Researcher: The target is the molybdopterin synthase sulfur carrier subunit from an unclassified Candidatus Bathyarchaeota archaeon.

Target sequence: MINVTVKFFTTLREITGTRERTIEIGEETMVEEVLDKLREEYGKAFEEYVYEKDGKQLSSGLQFLVDGRNIFTISGQKTKLSQNSVLAIIPPIEGGFTA

Starting nanobody, numbered sequentially: QVQLQESGGGLVQAGGSLRLSCAASGGTFKEFNAAWFRQAPGKAREFAAGIFGDDSRTDYEDSVKGRFTISRDNAKNTMYLQMNSLKPEDTAVYYCAALFEVYDDDGEIVDFQTYWGKGTQVTVSS

Here is the predicted structure of the unmutated complex.
Amino acid sequence: MINVTVKFFTTLREITGTRERTIEIGEETMVEEVLDKLREEYGKAFEEYVYEKDGKQLSSGLQFLVDGRNIFTISGQKTKLSQNSVLAIIPPIEGGFTA
Amino acid sequence: QVQLQESGGGLVQAGGSLRLSCAASGGTFKEFNAAWFRQAPGKAREFAAGIFGDDSRTDYEDSVKGRFTISRDNAKNTMYLQMNSLKPEDTAVYYCAALFEVYDDDGEIVDFQTYWGKGTQVTVSS
């Protein structure tokens, strides 16, 4: 088991009620699996903010950083996490700007 | 304390080119999202071009694709918008916007915040 910290900002703080969350998850855990665990815990509000309408693709307006690196420069949702990794979910610049 | 300052606007004839600059002070551009927005007379401010996390992910409003290029020079702490083949409908005030990290007294990142420049006028005459 490894510990991963997820940092929330702005709207996600309202949805989750916290600035960060440390979770235990299996070795070789990917970002996708952490987000799935959070989706199960926080429900529809988390899903609608973090995922596109298909429930599979991540919202293009958000950035997802693992230890300060954008996951799309690594392996996207398949990016692997290590012990004490930090996943930061970064809010959009403005409601109208999306990638 | 972060400030963004646009420059490079002005009057140009249709078909001409301009390069806008957005210099940051009080903070450092990072691999975070940054963008140019524009507001034409009598219209709402609208997205024009964006650059994501790394320089390989860019996006453009359809009417500027192929004519505008967004770029970033982190060594100079400056973002650019190269505008070619300008048209009268590109006339607008252009704003830069970017996310910056917010730190607490212990040097820990506690938030991200969007900062906006004051805008620079671009006027394209026929």
């Amino acid at each position: 088991m490894i510990n991963v910290t997820v940092k929330f900002f702005t709207t996600l703080r309202e949805i989750t009620g916290t600035r960060e969350r440390t979770i235990e998850i299996g070795e070789e855990t990917m970002v996708e699996e952490v987000l799935d665990k959070l989706r199960e815990e926080y429900g529809k509000a988390f899903e609608e903010y973090v995922y596109e309408k298909d429930g599979k693709q991540l919202s293009s307006g958000l950035q997802f950083l693992v230890d300060g690196r954008n996951i799309f420069t690594i392996s996207g949702q398949k990016t692997k996490l290590s012990q004490n990794s930090v996943l930061a979910i970064i809010p959009p610049i403005e409601g109208g700007f999306t990638a | 304390q972060v400030q963004l300052q646009e420059s490079g606007g002005g009057l140009v004839q249709a078909g001409g080119s301009l390069r806008l600059s957005c210099a940051a002070s009080g903070g450092t551009f990072k691999e975070f999202n940054a963008a140019w927005f524009r507001q034409a007379p009598g219209k709402a401010r609208e997205f024009a071009a964006g650059i994501f996390g790394d320089d390989s992910r860019t996006d453009y409003e359809d009417s500027v694709k192929g004519r505008f290029t967004i770029s970033r020079d982190n060594a100079k702490n400056t973002m650019y918008l190269q505008m070619n083949s300008l048209k009268p409908e590109d006339t607008a005030v252009y704003y830069c916007a970017a996310l910056f990290e917010v730190y607490d007294d212990d040097g820990e990142i506690v938030d991200f915040q969007t900062y906006w420049g004051k805008g620079t006028q671009v006027t394209v005459s026929s």

Modeller: Every structure and outcome here is a model's prediction, not an experimental measurement.

Researcher: What do the nanobody substitutions p.Ala35Trp in CDR1 and p.Asp111Tyr in CDR3 do together?

Modeller: The starting design has no reliable pose, so neither original residue has known contacts. The pair is expected to hurt. The mutant cannot be placed either, which leaves the cause open.

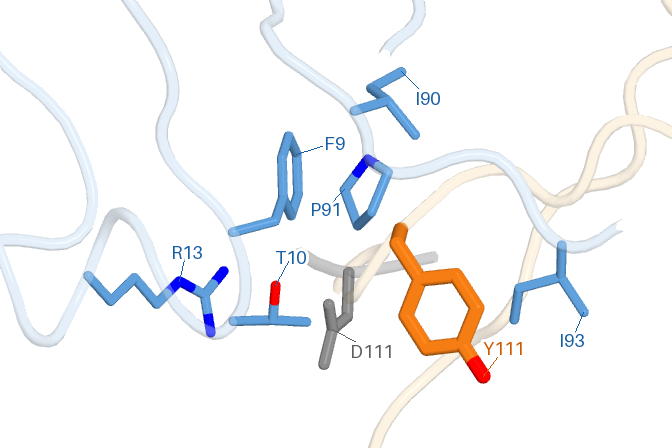
The p.Asp111Tyr site near target Phe9, Arg13 and Ile90, with the old side chain gray, the new one orange and target residues blue. Throughout, dashed lines are the polar contacts of just the one model drawn; some don't hold up in repeat predictions, and the text doesn't count them.

Researcher: And p.Asp59Thr in CDR2 with p.Leu99Phe in CDR3?

Modeller: Again there are no starting contacts to go on. Predicted affinity is lower. One change removes a charge and the other adds a ring, but without a dependable pose neither can be blamed.

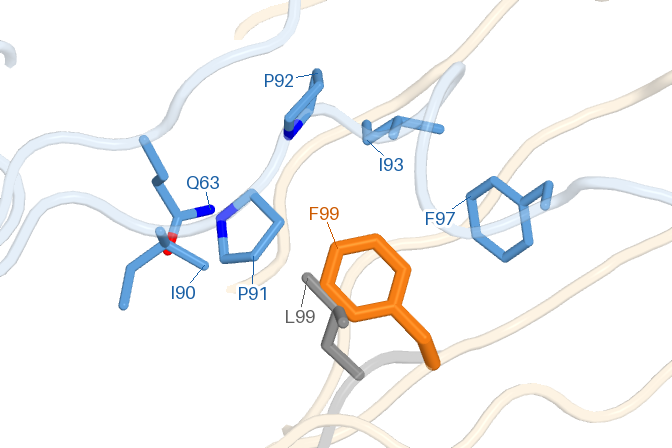
The p.Leu99Phe site with target Ile90, Pro91 and Ile93.

Researcher: What about p.Asn33Tyr in CDR1 with p.Thr114Ser in CDR3?

Modeller: Neither original residue has an established partner. The pair is predicted to be neutral, and the binding mode stays uncertain.

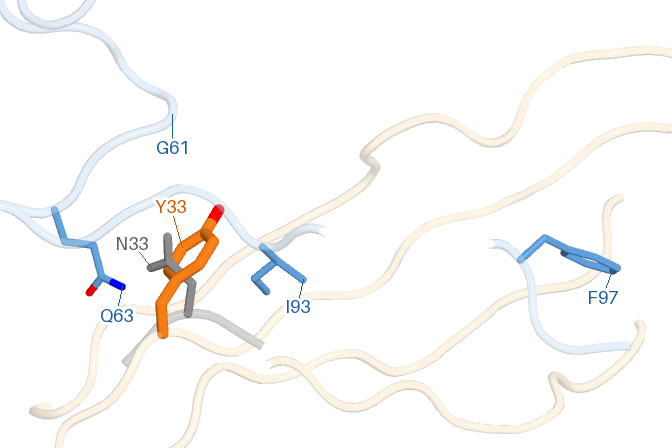
The p.Asn33Tyr site with target Gln63, Ile93 and Phe97.

Researcher: Does p.Asp54Thr in CDR2 matter?

Modeller: Asp54 cannot yet be located against the target. Predicted affinity is essentially unchanged, and removing the charge settles no pose.

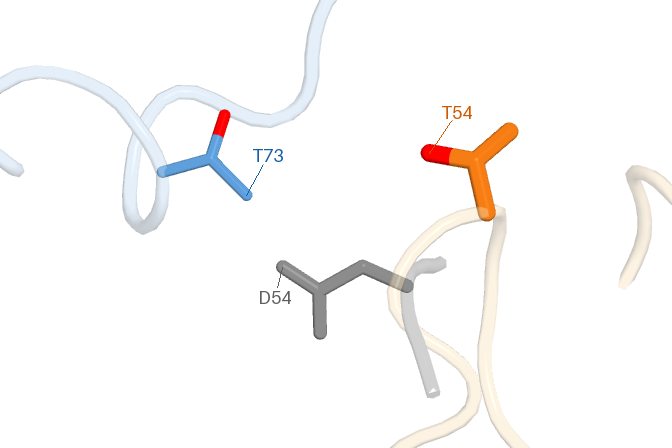
The p.Asp54Thr site with target Thr73.

Researcher: How does p.Phe112Asp in CDR3 fare?

Modeller: The parent, still the starting design, gives Phe112 no trustworthy contacts. The predicted effect is negative. The mutant is also unplaced, so lost hydrophobic surface is only a guess at the cause.

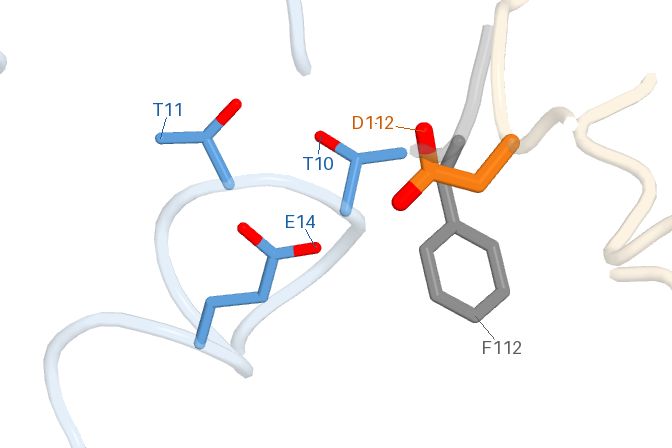
The p.Phe112Asp site with target Thr10, Thr11 and Glu14, the old binder overlaid on the new pose.

Researcher: Back at position 33, what about p.Asn33Ala?

Modeller: Asn33 has no defined contacts. This substitution is expected to help, and the mutant becomes the parent. A credible pose appears, with Ala33 resting on target Ile93 and hydrogen bonding through its backbone to target Gln63. A small nonpolar side chain may let the loop approach more closely than asparagine or tyrosine would.

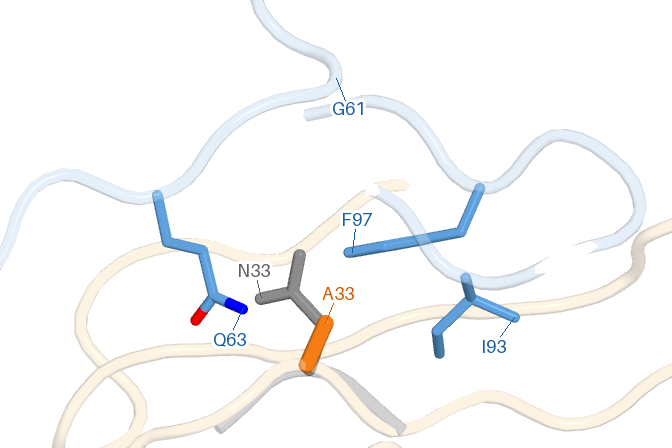
The p.Asn33Ala site with target Gln63 and Ile93.

Researcher: What does p.Arg57Ile in CDR2 do?

Modeller: Arg57 grazes target Ser60 and Phe72. The mutant is expected to be a weaker binder, and its pose becomes uncertain. Such light contacts hardly explain that, though a long polar side chain may suit this edge better than a branched hydrophobic one.

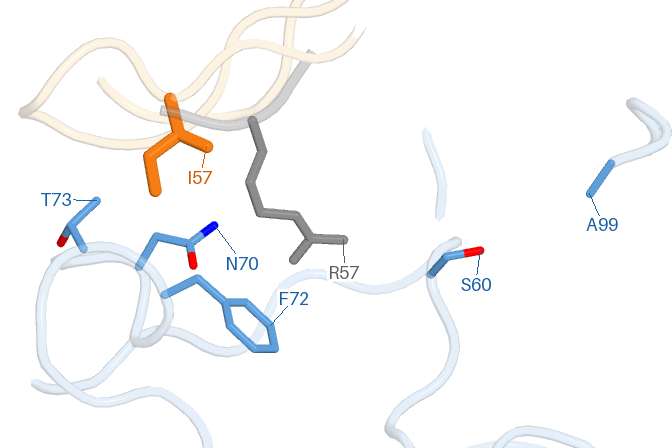
The p.Arg57Ile site with target Ser60, Asn70 and Phe72.

Researcher: And p.Ala35Gln with p.Ile51Leu in CDR2?

Modeller: Both residues brush target Phe97, and Ala35 also lies near target Ile93. Together they are predicted to be deleterious, with no dependable pose. Position 35 may have little room, as tryptophan also hinted, but neither replacement is tested alone.

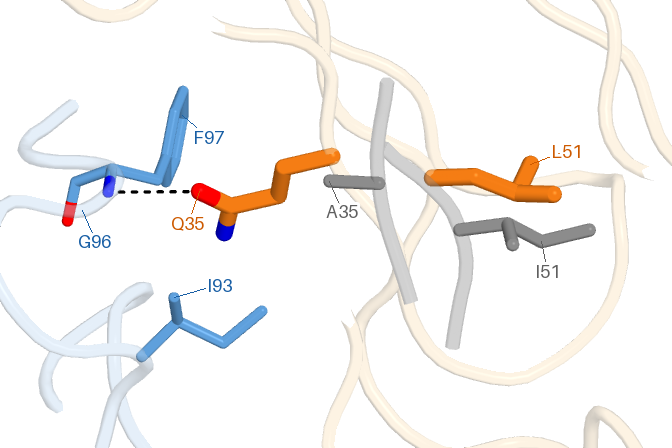
The p.Ala35Gln and p.Ile51Leu sites with target Ile93, Gly96 and Phe97.

Researcher: What happens with p.Phe52Lys in CDR2 and p.Val110Asp in CDR3?

Modeller: Phe52 lies against target Gln63 and Phe97, while Val110's backbone hydrogen bonds to target Arg13. Predicted affinity is higher, and both substitutions carry forward. Lys52 keeps the Gln63 contact and bonds to the backbone of target Ser60. Asp110 keeps its Arg13 bond and adds a backbone bond and salt bridge to target Arg19, while binder Asp111 pairs with Arg13. Charge complementarity plausibly contributes, though the credit cannot be divided.

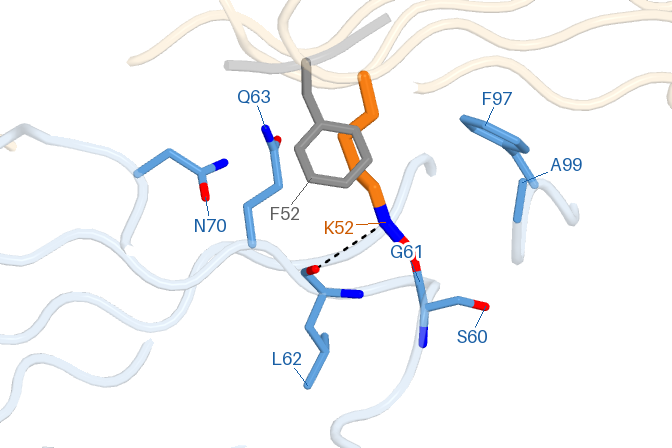
The p.Phe52Lys site with target Ser60, Gln63 and Phe97.

Researcher: What about p.Asp111Met with p.Phe112Asn?

Modeller: Asp111 has that salt bridge, and Phe112 sits on target Phe9, Ile90 and Pro91. The predicted effect is strongly negative, and the pose no longer holds. Methionine cannot pair with arginine, and asparagine poorly matches a hydrophobic patch, so either or both could be responsible.

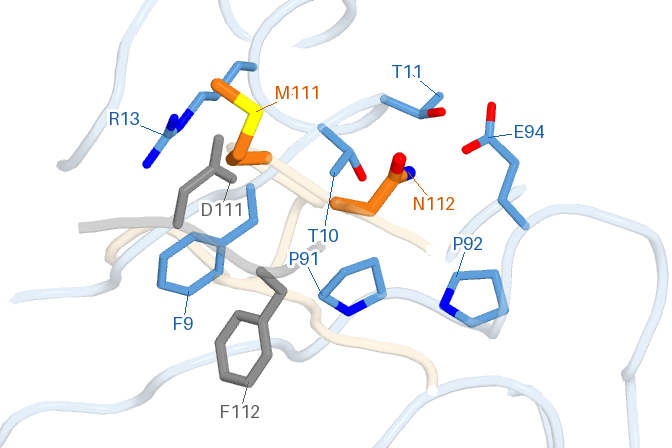
The p.Asp111Met and p.Phe112Asn sites with target Phe9, Arg13 and Pro91, the mutant overlaid on the parent's pose.

Researcher: And p.Phe100Tyr with p.Thr114Ser, both in CDR3?

Modeller: Phe100 has no consistent partner, and Thr114 hydrogen bonds to the backbone of target Glu94. The pair is expected to make little difference, so the parent stays. Tyr100 remains unengaged, and Ser114 preserves the bond, presumably because it retains a hydroxyl. Elsewhere, binder Phe32 and Trp116 gain contacts while Glu31 and Ala33 lose some, perhaps an even trade.

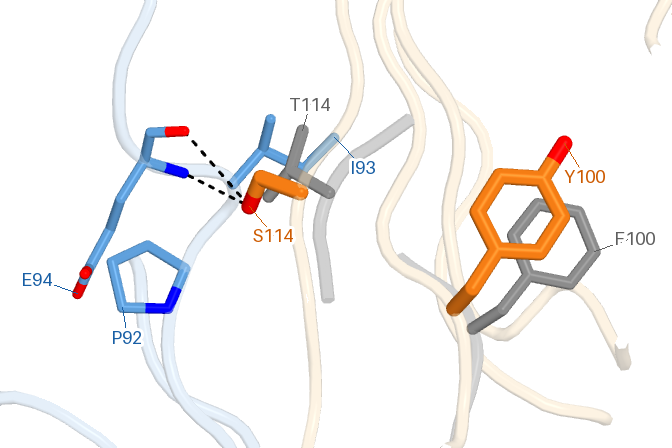
The p.Thr114Ser and p.Phe100Tyr sites with target Pro92, Ile93 and Glu94.

Researcher: What does p.Leu99Glu do?

Modeller: Leu99 only skims target Ile90, Pro91, Pro92 and Ile93. Predicted affinity is much lower, and the mutant has no reliable placement. That stretch is nonpolar, so a carboxylate would probably lose water without finding a partner. Even a lightly touching position can be selective.

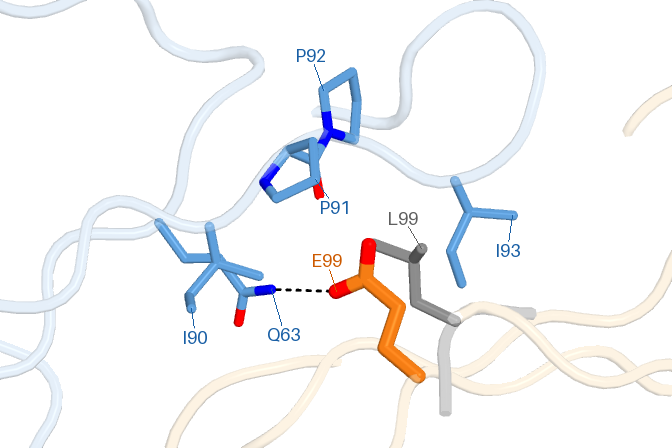
The p.Leu99Glu site with target Ile90, Pro91, Pro92 and Ile93.

Researcher: How about p.Phe112Leu?

Modeller: Phe112 covers target Phe9, Ile90 and Pro91. The substitution is expected to hurt. Leucine reaches the same residues, so hydrophobicity alone seems insufficient. The broader aromatic ring probably fits against the target's phenylalanine and proline rings better.

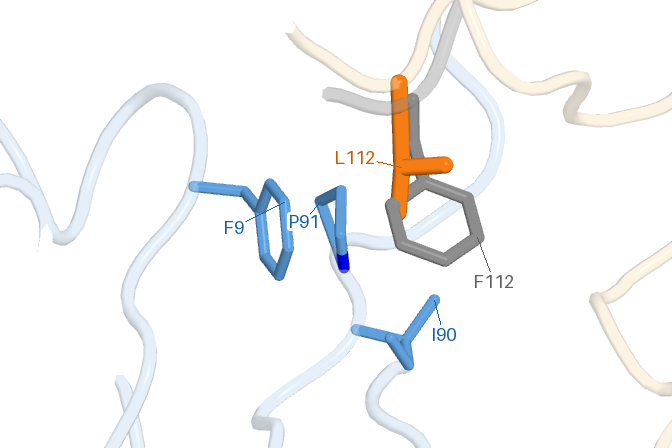
The p.Phe112Leu site with target Phe9, Ile90 and Pro91.

Researcher: And p.Glu108Tyr in CDR3?

Modeller: Glu108 makes only glancing contact with target Lys7. The change is predicted to be neutral and is not kept. Tyrosine finds no lasting partner, and binder Ala33 loses its bond to target Gln63. The charge at this peripheral position apparently contributes little.

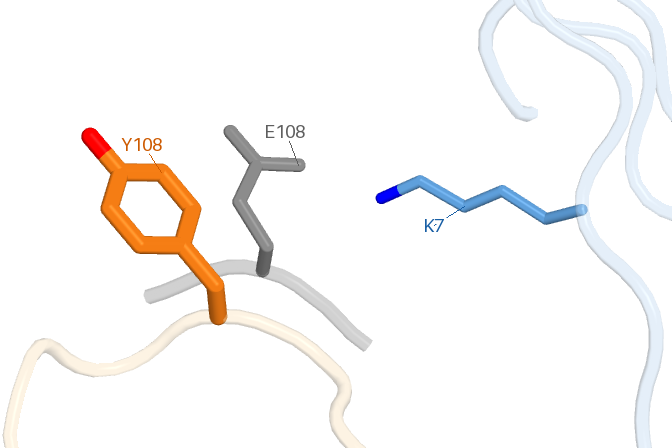
The p.Glu108Tyr site with target Lys7.

Researcher: What if p.Glu31Leu in CDR1 accompanies p.Asp54Thr?

Modeller: Glu31's backbone bonds to target Gln63, while Asp54 has no regular contact. This mutant is expected to be a weaker binder. Thr54 reaches target Leu65, but Leu31 disengages, and binder Ala33 loses its Gln63 bond and its contact with target Phe97. CDR1 may have shifted. The earlier neutral prediction for p.Asp54Thr came from a different parent, so it does not convict position 31.

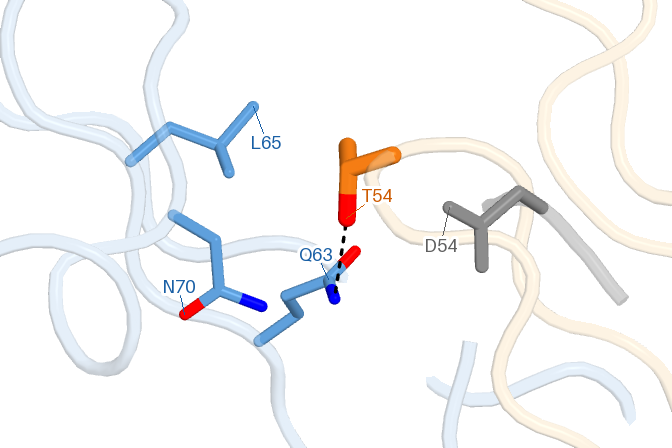
The p.Asp54Thr site with target Gln63, Leu65 and Asn70, the old binder overlaid on the new pose.

Researcher: What about p.Gly50Gln in CDR2 with p.Tyr103Leu in CDR3?

Modeller: Gly50 is just within reach of target Phe97, and Tyr103 has no stable contact. The pair is predicted to be beneficial, and both join the parent. Gln50 only grazes target Ser60, Leu103 stays unengaged, and binder Ala33 and Phe47 lose packing against target Phe97. The contacts do not explain the gain.

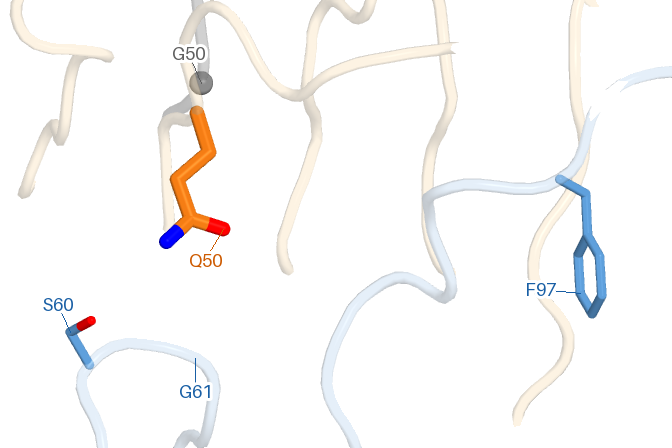
The p.Gly50Gln site with target Ser60, Gly61 and Phe97.

Researcher: How does p.Phe112Leu behave in this parent?

Modeller: Phe112 still rests on target Phe9, Ile90 and Pro91. The predicted effect is again negative. Leucine keeps those partners, and binder Phe32 gains packing on target Leu65 and Ile90, evidently without compensating. The same result in two backgrounds supports a preference for the ring.

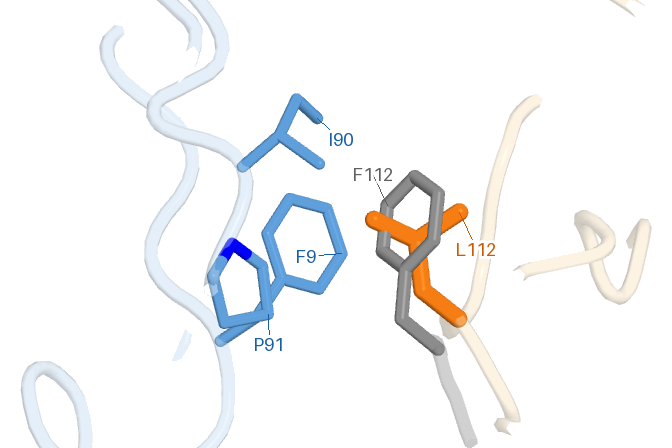
The p.Phe112Leu site with target Phe9, Ile90 and Pro91.

Researcher: And p.Lys52Asn?

Modeller: Lys52 bonds to the backbone of target Ser60 and leans on target Gln63. The mutant is expected to be a stronger binder and becomes the parent. Asn52 hydrogen bonds to the target backbone at Ser60, Gly61 and Leu62, and both bonds to and packs against Gln63. Its short amide can donate and accept, which probably suits this loop better than lysine's flexible, donor-only side chain. Binder Asp59 also gains a bond to target Ser60, although Ala33 loses its bond to Gln63.

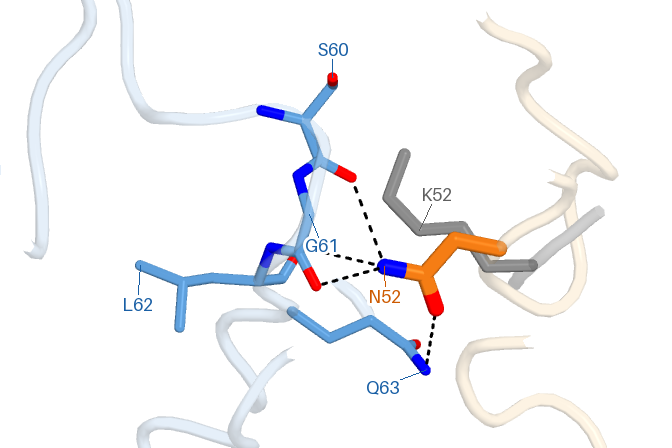
The p.Lys52Asn site with target Ser60, Gly61, Leu62 and Gln63.

Researcher: Which design comes out best overall?

Modeller: The one carrying p.Asn33Ala, p.Gly50Gln, p.Phe52Asn, p.Tyr103Leu and p.Val110Asp. Its predicted affinity is far higher than the starting design's, and its interface is modelled with confidence.

Its sequence is: QVQLQESGGGLVQAGGSLRLSCAASGGTFKEFAAAWFRQAPGKAREFAAQINGDDSRTDYEDSVKGRFTISRDNAKNTMYLQMNSLKPEDTAVYYCAALFEVLDDDGEIDDFQTYWGKGTQVTVSS

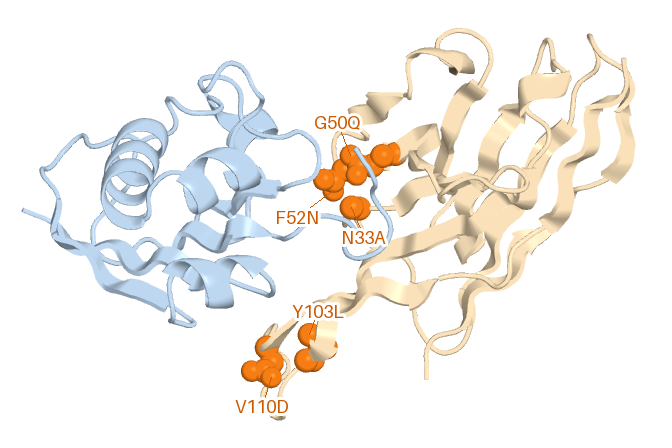
The final complex, with the target pale blue, the binder pale orange and side chains that differ from the start as orange spheres.

Researcher: What does this target want from a binder?

Modeller: The predictions favor nonpolar cover for target Phe9 and the stretch from Ile90 to Ile93. On the binder, that means an aromatic ring at 112, leucine at 99 and a small alanine at 33. Framework Phe37, Phe47 and Trp116 pack along the target's Gly95 to Phe97 tail, though their importance is untested.

Around that core, they favor matched polar groups: asparagine at binder position 52 for target Ser60 to Gln63, aspartates at 110 and 111 for target Arg19 and Arg13, and a hydroxyl at 114 for the backbone of target Glu94. Binder Asp54 and Asp55 also bond to target Asn70.

They disfavor a negative charge at binder position 99, smaller or polar residues at 112, and isoleucine in place of Arg57. Bulk at 35 and loss of the charge at 111 also look unfavorable, though that evidence comes only from paired substitutions.